The target is endoribonuclease YbeY from Planctomycetota.

Target sequence: MRITITNLQNAYPIKRQRIREVVKTALCRKKVDAELSIVFVDKDEITRLNKKFLGRKGPTDVLSFPLETNAKCITGEVVVCVPMAIEYAAGAKTEVEGEIMLYVVHGVLHLLGYDDADNKSADTMHRVEKEILAKLGYTVADS

Starting nanobody, numbered sequentially along the chain: EVQLVESGGGLVQAGGSLRLSCVASGIDISNNVMAWYRQPPGNERDWVATIYLDVTIYADSVKGRFTVSRDNAKNTLYLQMNSLEPEDTATYYCWDVNNKIWGQGTLVTVSS

Predicted starting complex, target first:
């Protein structure tokens, strides 16, 4: 497995080793190799990507872009908006770093085939997110 | 013109205190994510602190010694620096995350 981390924002420093640990923990739920790119951006960049690739307006918290995938390897990119994590954590009275890690995990789980299209899938995904984050000492709000 | 202007830097003895100000003009920073950075001589800019509304986050190297705050009526961001060490010597910059604007910087020199 290969995890590439790119930081393109200046709102909060990215703890690269902690990001790698979170991503590796999420990947351990599937027996596949992975080549993942995790990119941290501001609102302007994620708004541009959201419009360009999904035809959606405005910023969003996280985007997942599946790339070439075969029986041996999952390849994809997760794009995380750090300012939105800060803003959400302030409103929810939770830890900023935990919110950032949740966005990373959420994006990776989508690349692994999880979805939140119905209530049962969403409940499963939220439970898995909490389990992964708890292993690394992060607590996130119940929703 | 839209700008951020830092002030309050200077020469101070180790163990001393300084309060930096960052006055914004042409933009309202009340609801923005704002940060302080510092650039030691000959080095890259290092993150110091981030503030959004009542949430403050600090670099480990300054935690417990520095306090970031803002006065929305004065459109001003502050950095209170206590127990200063020679390693705190740097040019200090404020950064508006939302508008992507740097200030010009204010030099802090901490002598032993």
């Amino acid at each position: 497995m290969r995890i590439t981390i790119t930081n393109l924002q200046n709102a909060y420093p990215i703890k690269r080793q902690r990001i790698r640990e979170v991503v590796k923990t999420a990947l351990c739920r599937k027996k596949v190799d992975a080549e993942l790119s995790i990119v941290f951006v501001d609102k302007d960049e994620i708004t541009r990507l959201n419009k360009k690739f999904l035809g959606r307006k405005g910023p969003t918290d996280v985007l997942s872009f599946p790339l070439e995938t075969n029986a041996k390897c999952i390849t994809g990119e997760v794009v995380v908006c750090v300012p939105m994590a800060i803003e959400y954590a302030a409103g929810a009275k939770t830890e900023v770093e935990g919110e950032i890690m949740l966005y990373v995990v959420h994006g990776v789980l989508h690349l692994l085939g999880y979805d939140d299209a119905d209530n049962k899938s969403a409940d499963t995904m939220h439970r898995v997110e909490k389990e992964i984050l708890a292993k690394l000492g992060y607590t996130v709000a119940d929703s | 013109e839209v700008q951020l202007v830092e002030s309050g830097g200077g020469l101070v003895q180790a163990g001393g205190s300084l309060r930096l100000s960052c006055v914004a003009s042409g933009i309202d920073i009340s609801n923005n994510v704002m940060a302080w950075y510092r650039q030691p001589p000959g080095n890259e800019r290092d993150w110091v602190a981030t503030i959004y509304l009542d949430v403050t986050i600090y670099a480990d190297s300054v935690k417990g010694r520095f306090t970031v705050s803002r006065d929305n009526a004065k459109n001003t961001l502050y950095l209170q620096m206590n127990s200063l060490e020679p390693e705190d010597t740097a040019t200090y910059y404020c950064w508006d995350v939302n508008n992507k604007i740097w200030g010009q910087g204010t030099l802090v020199t901490v002598s032993s």

All structures and binding effects described here come from computation, not from measurement.

## Mutant 1: position 52

Changing the binder's tyrosine 52 to asparagine, in CDR2, makes the modelled interface deteriorate sharply. Tyr52 lies against a helical stretch of the target, touching Ile86, Glu87 and Ala90, whereas the mutant cannot be placed reliably. A short amide probably cannot cover the surface that the ring does. The starting design remains the running best.

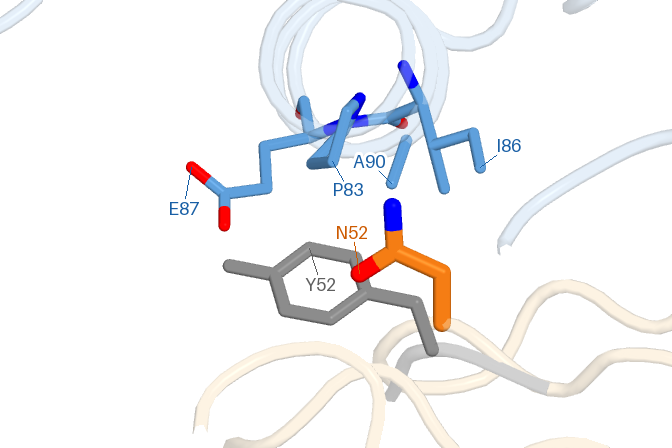
Tyrosine 52 to asparagine, laid onto the earlier pose, with the old side chain gray, the new one orange, and target Pro83, Ile86, Glu87 and Ala90 blue. Here and below, any dashes link polar atoms that lie close in one sampled model; the text goes by what most predictions agree on, which may be fewer bonds.

## Mutant 2: position 95

With tryptophan 95 changed to tyrosine in CDR3, the binder ranks higher. Both rings rest against Asn10 in a target loop, so the contacts alone do not explain the gain. The smaller ring may simply fit more comfortably. Tyr95 is carried forward in the new running best.

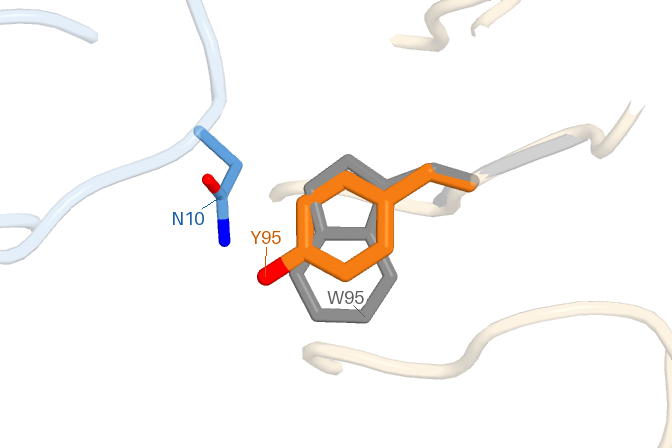
Tryptophan 95 to tyrosine, beside target Asn10.

## Mutant 3: position 52

The edit is tyrosine 52 to methionine, and it underperforms badly in silico. In the running best, the tyrosine touches the target's Glu87 and Ala90; with methionine, no dependable binding geometry emerges. Hydrophobicity alone seems insufficient, perhaps because a flexible chain lacks the ring's flat face.

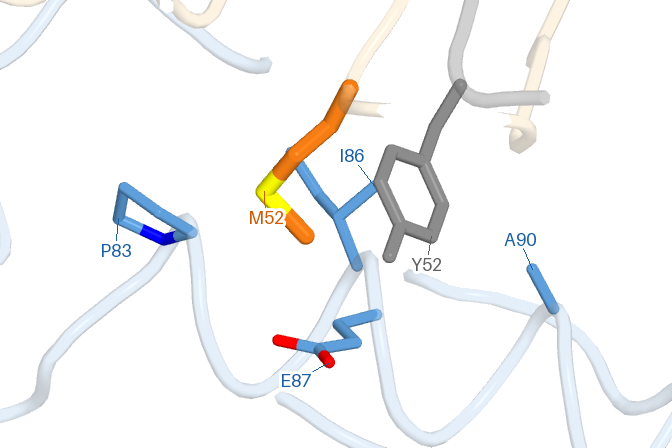
Tyrosine 52 to methionine, near target Pro83, Ile86, Glu87 and Ala90.

## Mutant 4: position 100

Taking CDR3's lysine 100 to arginine ranks far lower. The lysine lies along the target's Asp42 and forms salt bridges with both it and Asp44. Arginine keeps the positive charge, yet the complex becomes uncertain. Its broad guanidinium group may not fit where a compact amine does.

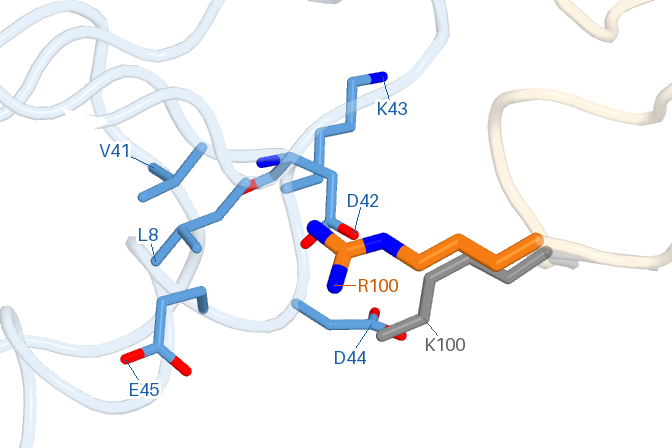
Lysine 100 to arginine, laid onto the earlier pose, near target Asp42, Asp44 and their neighbors.

## Mutant 5: position 95

When the binder's tyrosine 95 becomes arginine, the modelled interface deteriorates greatly. The ring had rested on the target's Asn10, and the mutant has no well-defined position on the target. A flexible, charged side chain is presumably a poor partner for this neutral loop residue.

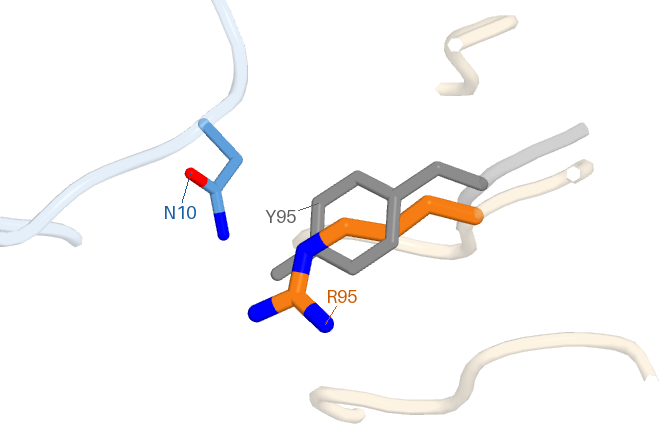
Tyrosine 95 to arginine, beside target Asn10.

## Mutant 6: position 52

Next comes the binder's tyrosine 52 to histidine, which ranks much lower. No trustworthy arrangement replaces the one in which tyrosine meets the target's Glu87 and Ala90. Histidine is aromatic but smaller and more polar, suggesting that ring size and character matter too.

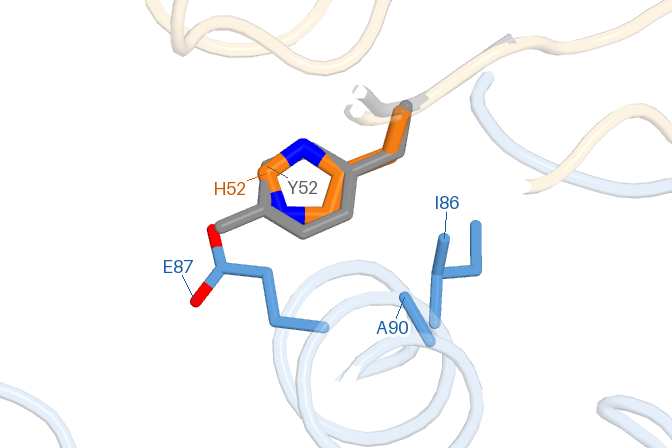
Tyrosine 52 to histidine, near target Ile86, Glu87 and Ala90.

## Mutant 7: position 100

The binder with lysine 100 changed to glutamine underperforms by a wide margin in silico. A neutral amide cannot reproduce the salt bridges to the target's Asp42 and Asp44, and the prediction settles on no clear complex. Taken with arginine, this suggests that the site needs both lysine's charge and its shape.

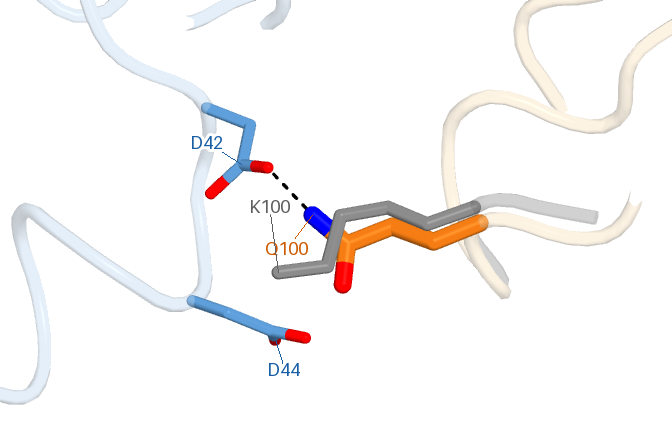
Lysine 100 to glutamine, near target Asp42 and Asp44.

## Mutant 8: position 57

Shortening isoleucine 57 to valine in CDR2 leaves the modelled interface essentially unchanged. Either side chain touches the target's Tyr12, in a loop, and Val96, in a helix. Isoleucine's extra carbon apparently adds little at this hydrophobic patch. Without a gain, the running best keeps Ile57.

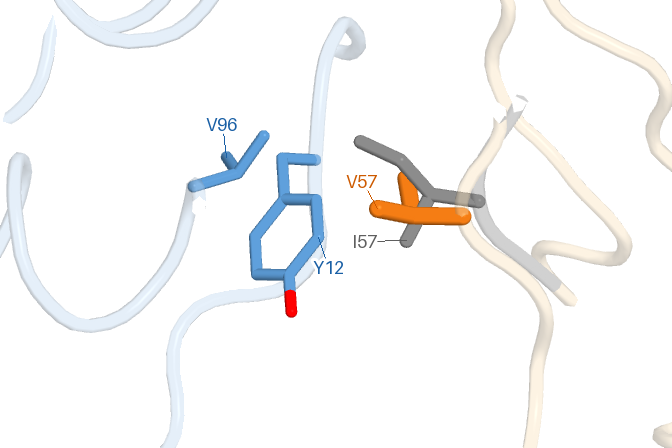
Isoleucine 57 to valine, beside target Tyr12 and Val96.

## Mutant 9: position 33

In CDR1, changing valine 33 to tyrosine ranks far lower. Valine touches only the target's Ile86, while tyrosine reaches Pro83, Ile86 and Glu87, hydrogen bonding to Glu87 and to the Pro83 backbone. The binder's Ile57 also gains contact with Ile86.

There are losses elsewhere, though. The binder's Tyr52 leaves target Ala90, its Val97 leaves target Pro83, and its Lys100 loses the salt bridge to target Asp44. The bulky ring seems to make its own contacts by shifting the rest of the interface, and the edit is dropped.

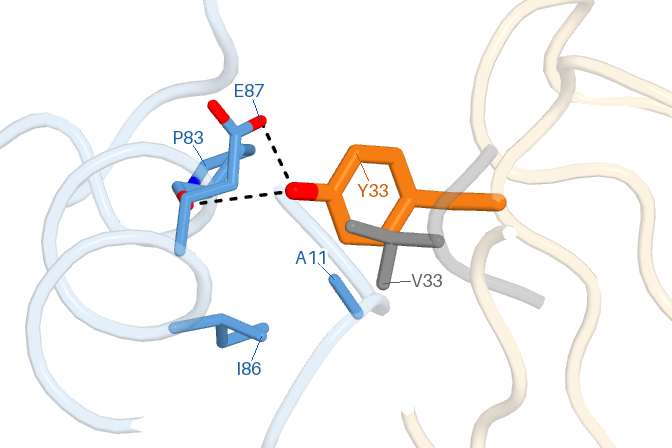
Valine 33 to tyrosine, among target Ala11, Pro83, Ile86 and Glu87.

## Mutant 10: position 52

Editing the binder's tyrosine 52 to arginine makes the modelled interface deteriorate severely. Tyrosine sits on the target's Glu87 and Ala90, and although arginine could in principle pair with that glutamate, no credible complex is predicted. As with asparagine, methionine and histidine, the likely cost is the loss of a broad ring against the helix.

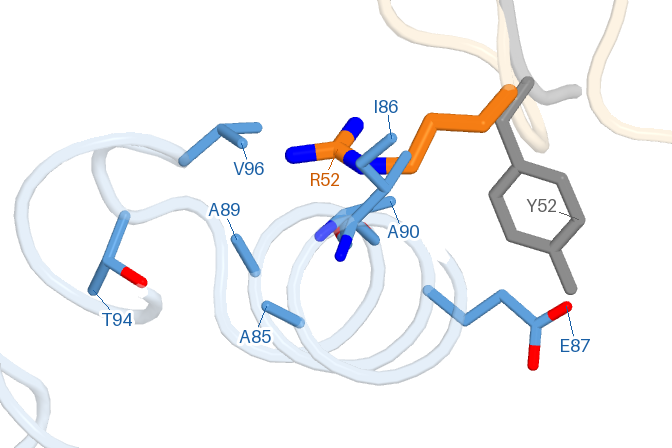
Tyrosine 52 to arginine, laid onto the earlier pose, near target Ile86, Glu87, Ala90 and surrounding residues.

## Mutant 11: position 57

Here the binder's isoleucine 57 becomes leucine, and the mutant outperforms the running best in silico. The target partners are still Tyr12 and Val96, so no new contact accounts for it. Leucine branches farther from the backbone than isoleucine or valine and may meet this patch more snugly. The running best now carries Leu57 and Tyr95.

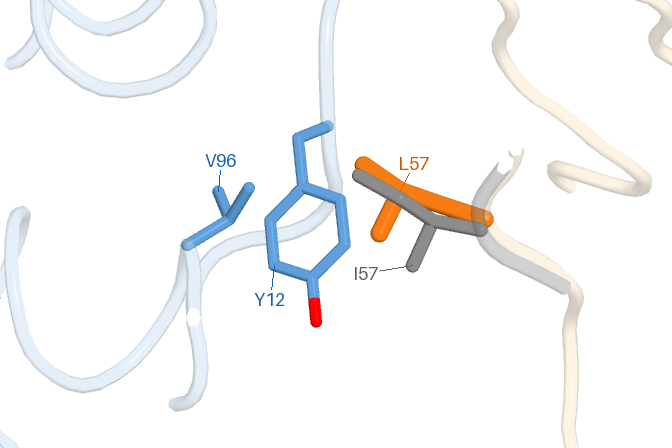
Isoleucine 57 to leucine, beside target Tyr12 and Val96.

## Mutant 12: position 54

Replacing aspartate 54 with glycine in CDR2 ranks lower. The aspartate forms a salt bridge with the target's Lys93, while glycine makes no consistent contact. Losing the charge pair is the simplest explanation, though added loop flexibility could contribute. Asp54 stays.

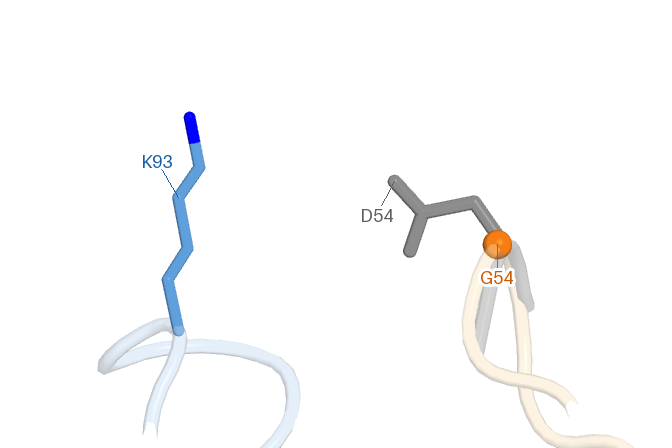
Aspartate 54 to glycine, near target Lys93.

## Mutant 13: position 97

With valine 97 changed to tyrosine in CDR3, the modelled interface deteriorates markedly. Valine touches the target's Ala11 and Pro83, where loop and helix come together, and the mutant's placement is unreliable. There is probably too little room for a ring.

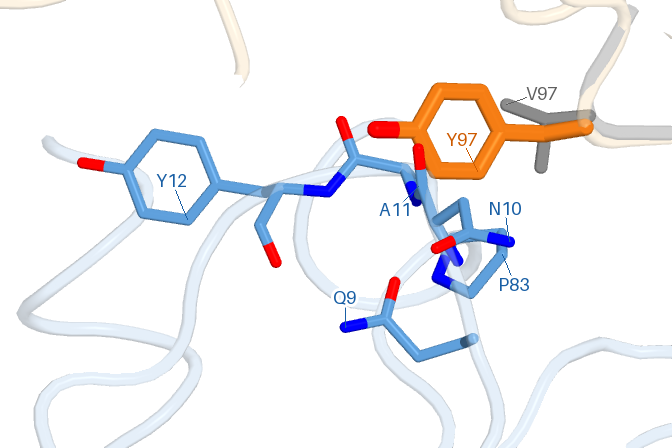
Valine 97 to tyrosine, laid onto the earlier pose, near target Gln9, Asn10, Ala11, Tyr12 and Pro83.

## Mutant 14: position 95

Swapping the binder's tyrosine 95 for leucine underperforms heavily in silico. The ring's contact with target Asn10 gives way to an ill-defined complex. Since tryptophan also makes that contact, a flat aromatic face seems to matter more than hydrophobic bulk.

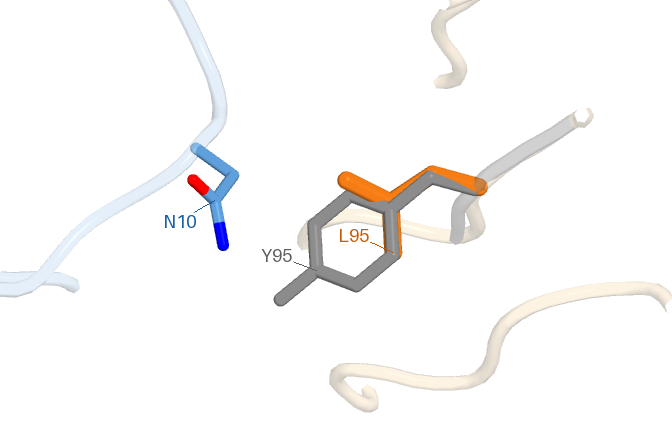
Tyrosine 95 to leucine, laid onto the earlier pose, beside target Asn10.

## Mutant 15: position 50

The edit of threonine 50 to isoleucine, in CDR2, ranks much lower. Threonine hydrogen bonds to the backbone of the target's Ala11, and with isoleucine the binder finds no convincing position. Isoleucine lacks the hydroxyl and is larger, so a lost bond, crowding or both may be responsible.

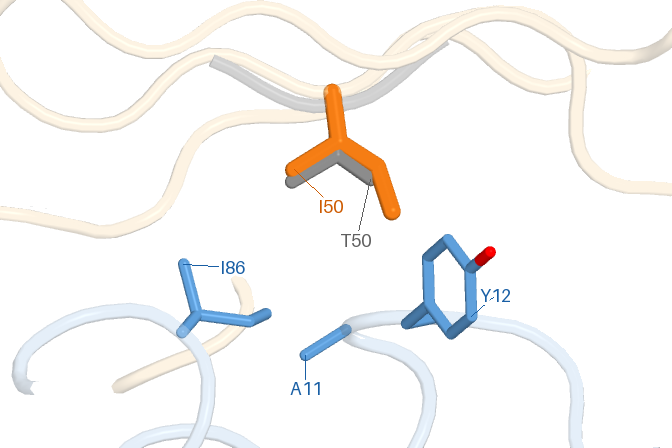
Threonine 50 to isoleucine, laid onto the earlier pose, near target Ala11, Tyr12 and Ile86.

## Mutant 16: position 95

Changing the binder's tyrosine 95 to glutamine causes a steep deterioration of the modelled interface. Glutamine could in principle hydrogen bond with the target's Asn10, which the ring touches, but the predicted complex is doubtful. Charged, aliphatic and polar replacements have all fared poorly, reinforcing the case for an aromatic residue.

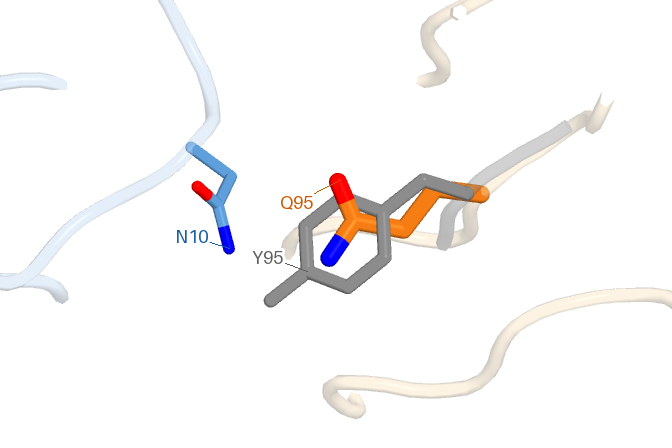
Tyrosine 95 to glutamine, beside target Asn10.

## Mutant 17: position 33

Lengthening the binder's valine 33 to isoleucine improves the modelled interface. Isoleucine keeps the contact with target Ile86 and adds Pro83. One extra carbon appears to fill this hydrophobic space without the disruption that tyrosine brings. This mutant becomes the running best.

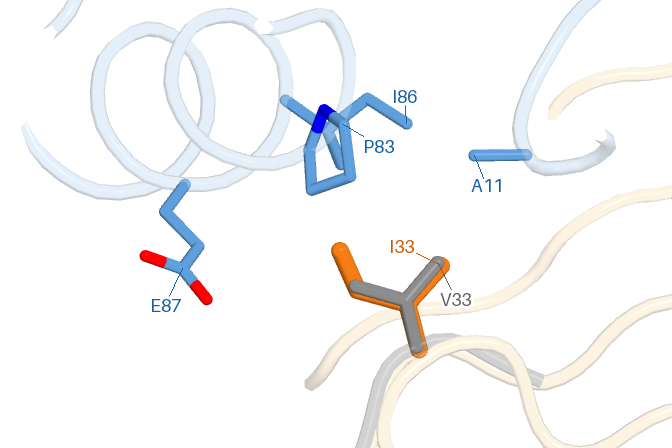
Valine 33 to isoleucine, among target Ala11, Pro83, Ile86 and Glu87.

## The resulting design

The overall best combines tryptophan 95 to tyrosine, isoleucine 57 to leucine and valine 33 to isoleucine. It ranks far higher than the starting nanobody, and its interface is predicted with confidence.

Final sequence: EVQLVESGGGLVQAGGSLRLSCVASGIDISNNIMAWYRQPPGNERDWVATIYLDVTLYADSVKGRFTVSRDNAKNTLYLQMNSLEPEDTATYYCYDVNNKIWGQGTLVTVSS

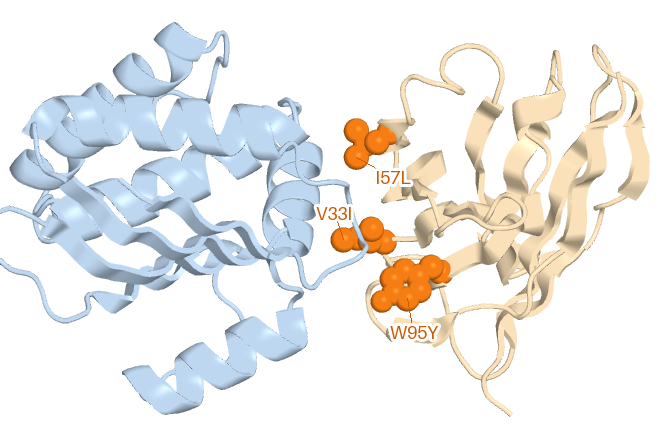
The final complex, with the target pale blue, the binder pale orange and the side chains that differ from the start as orange spheres.

## What this target wants

Along the target loop from Asn10 to Pro13, the predictions favor an aromatic residue at binder position 95, tyrosine over tryptophan, a small Val97 against Ala11, and Thr50 bonded to the Ala11 backbone. The binder's framework also contributes, with Tyr37 bonding to the Asn10 backbone and Trp47 covering Tyr12 and Pro13, though neither was varied.

On the target's helical surface, they favor binder Ile33 against Pro83 and Ile86, Tyr52 across Ile86, Glu87 and Ala90, and Leu57 bridging Val96 and the loop's Tyr12. The binder's Val55, also untested, touches Ala90. For charge, they favor binder Lys100 paired with target Asp42 and Asp44. Binder Asp54 is preferred to glycine, although its salt bridge to target Lys93 is not among the final model's contacts.

The predictions argue against large rings at binder positions 33 and 97, non-aromatic residues at 95, and replacing Tyr52, Thr50 or Lys100, even with something as similar as arginine for lysine. What they reward is a small adjustment of shape that preserves the side chain's chemistry.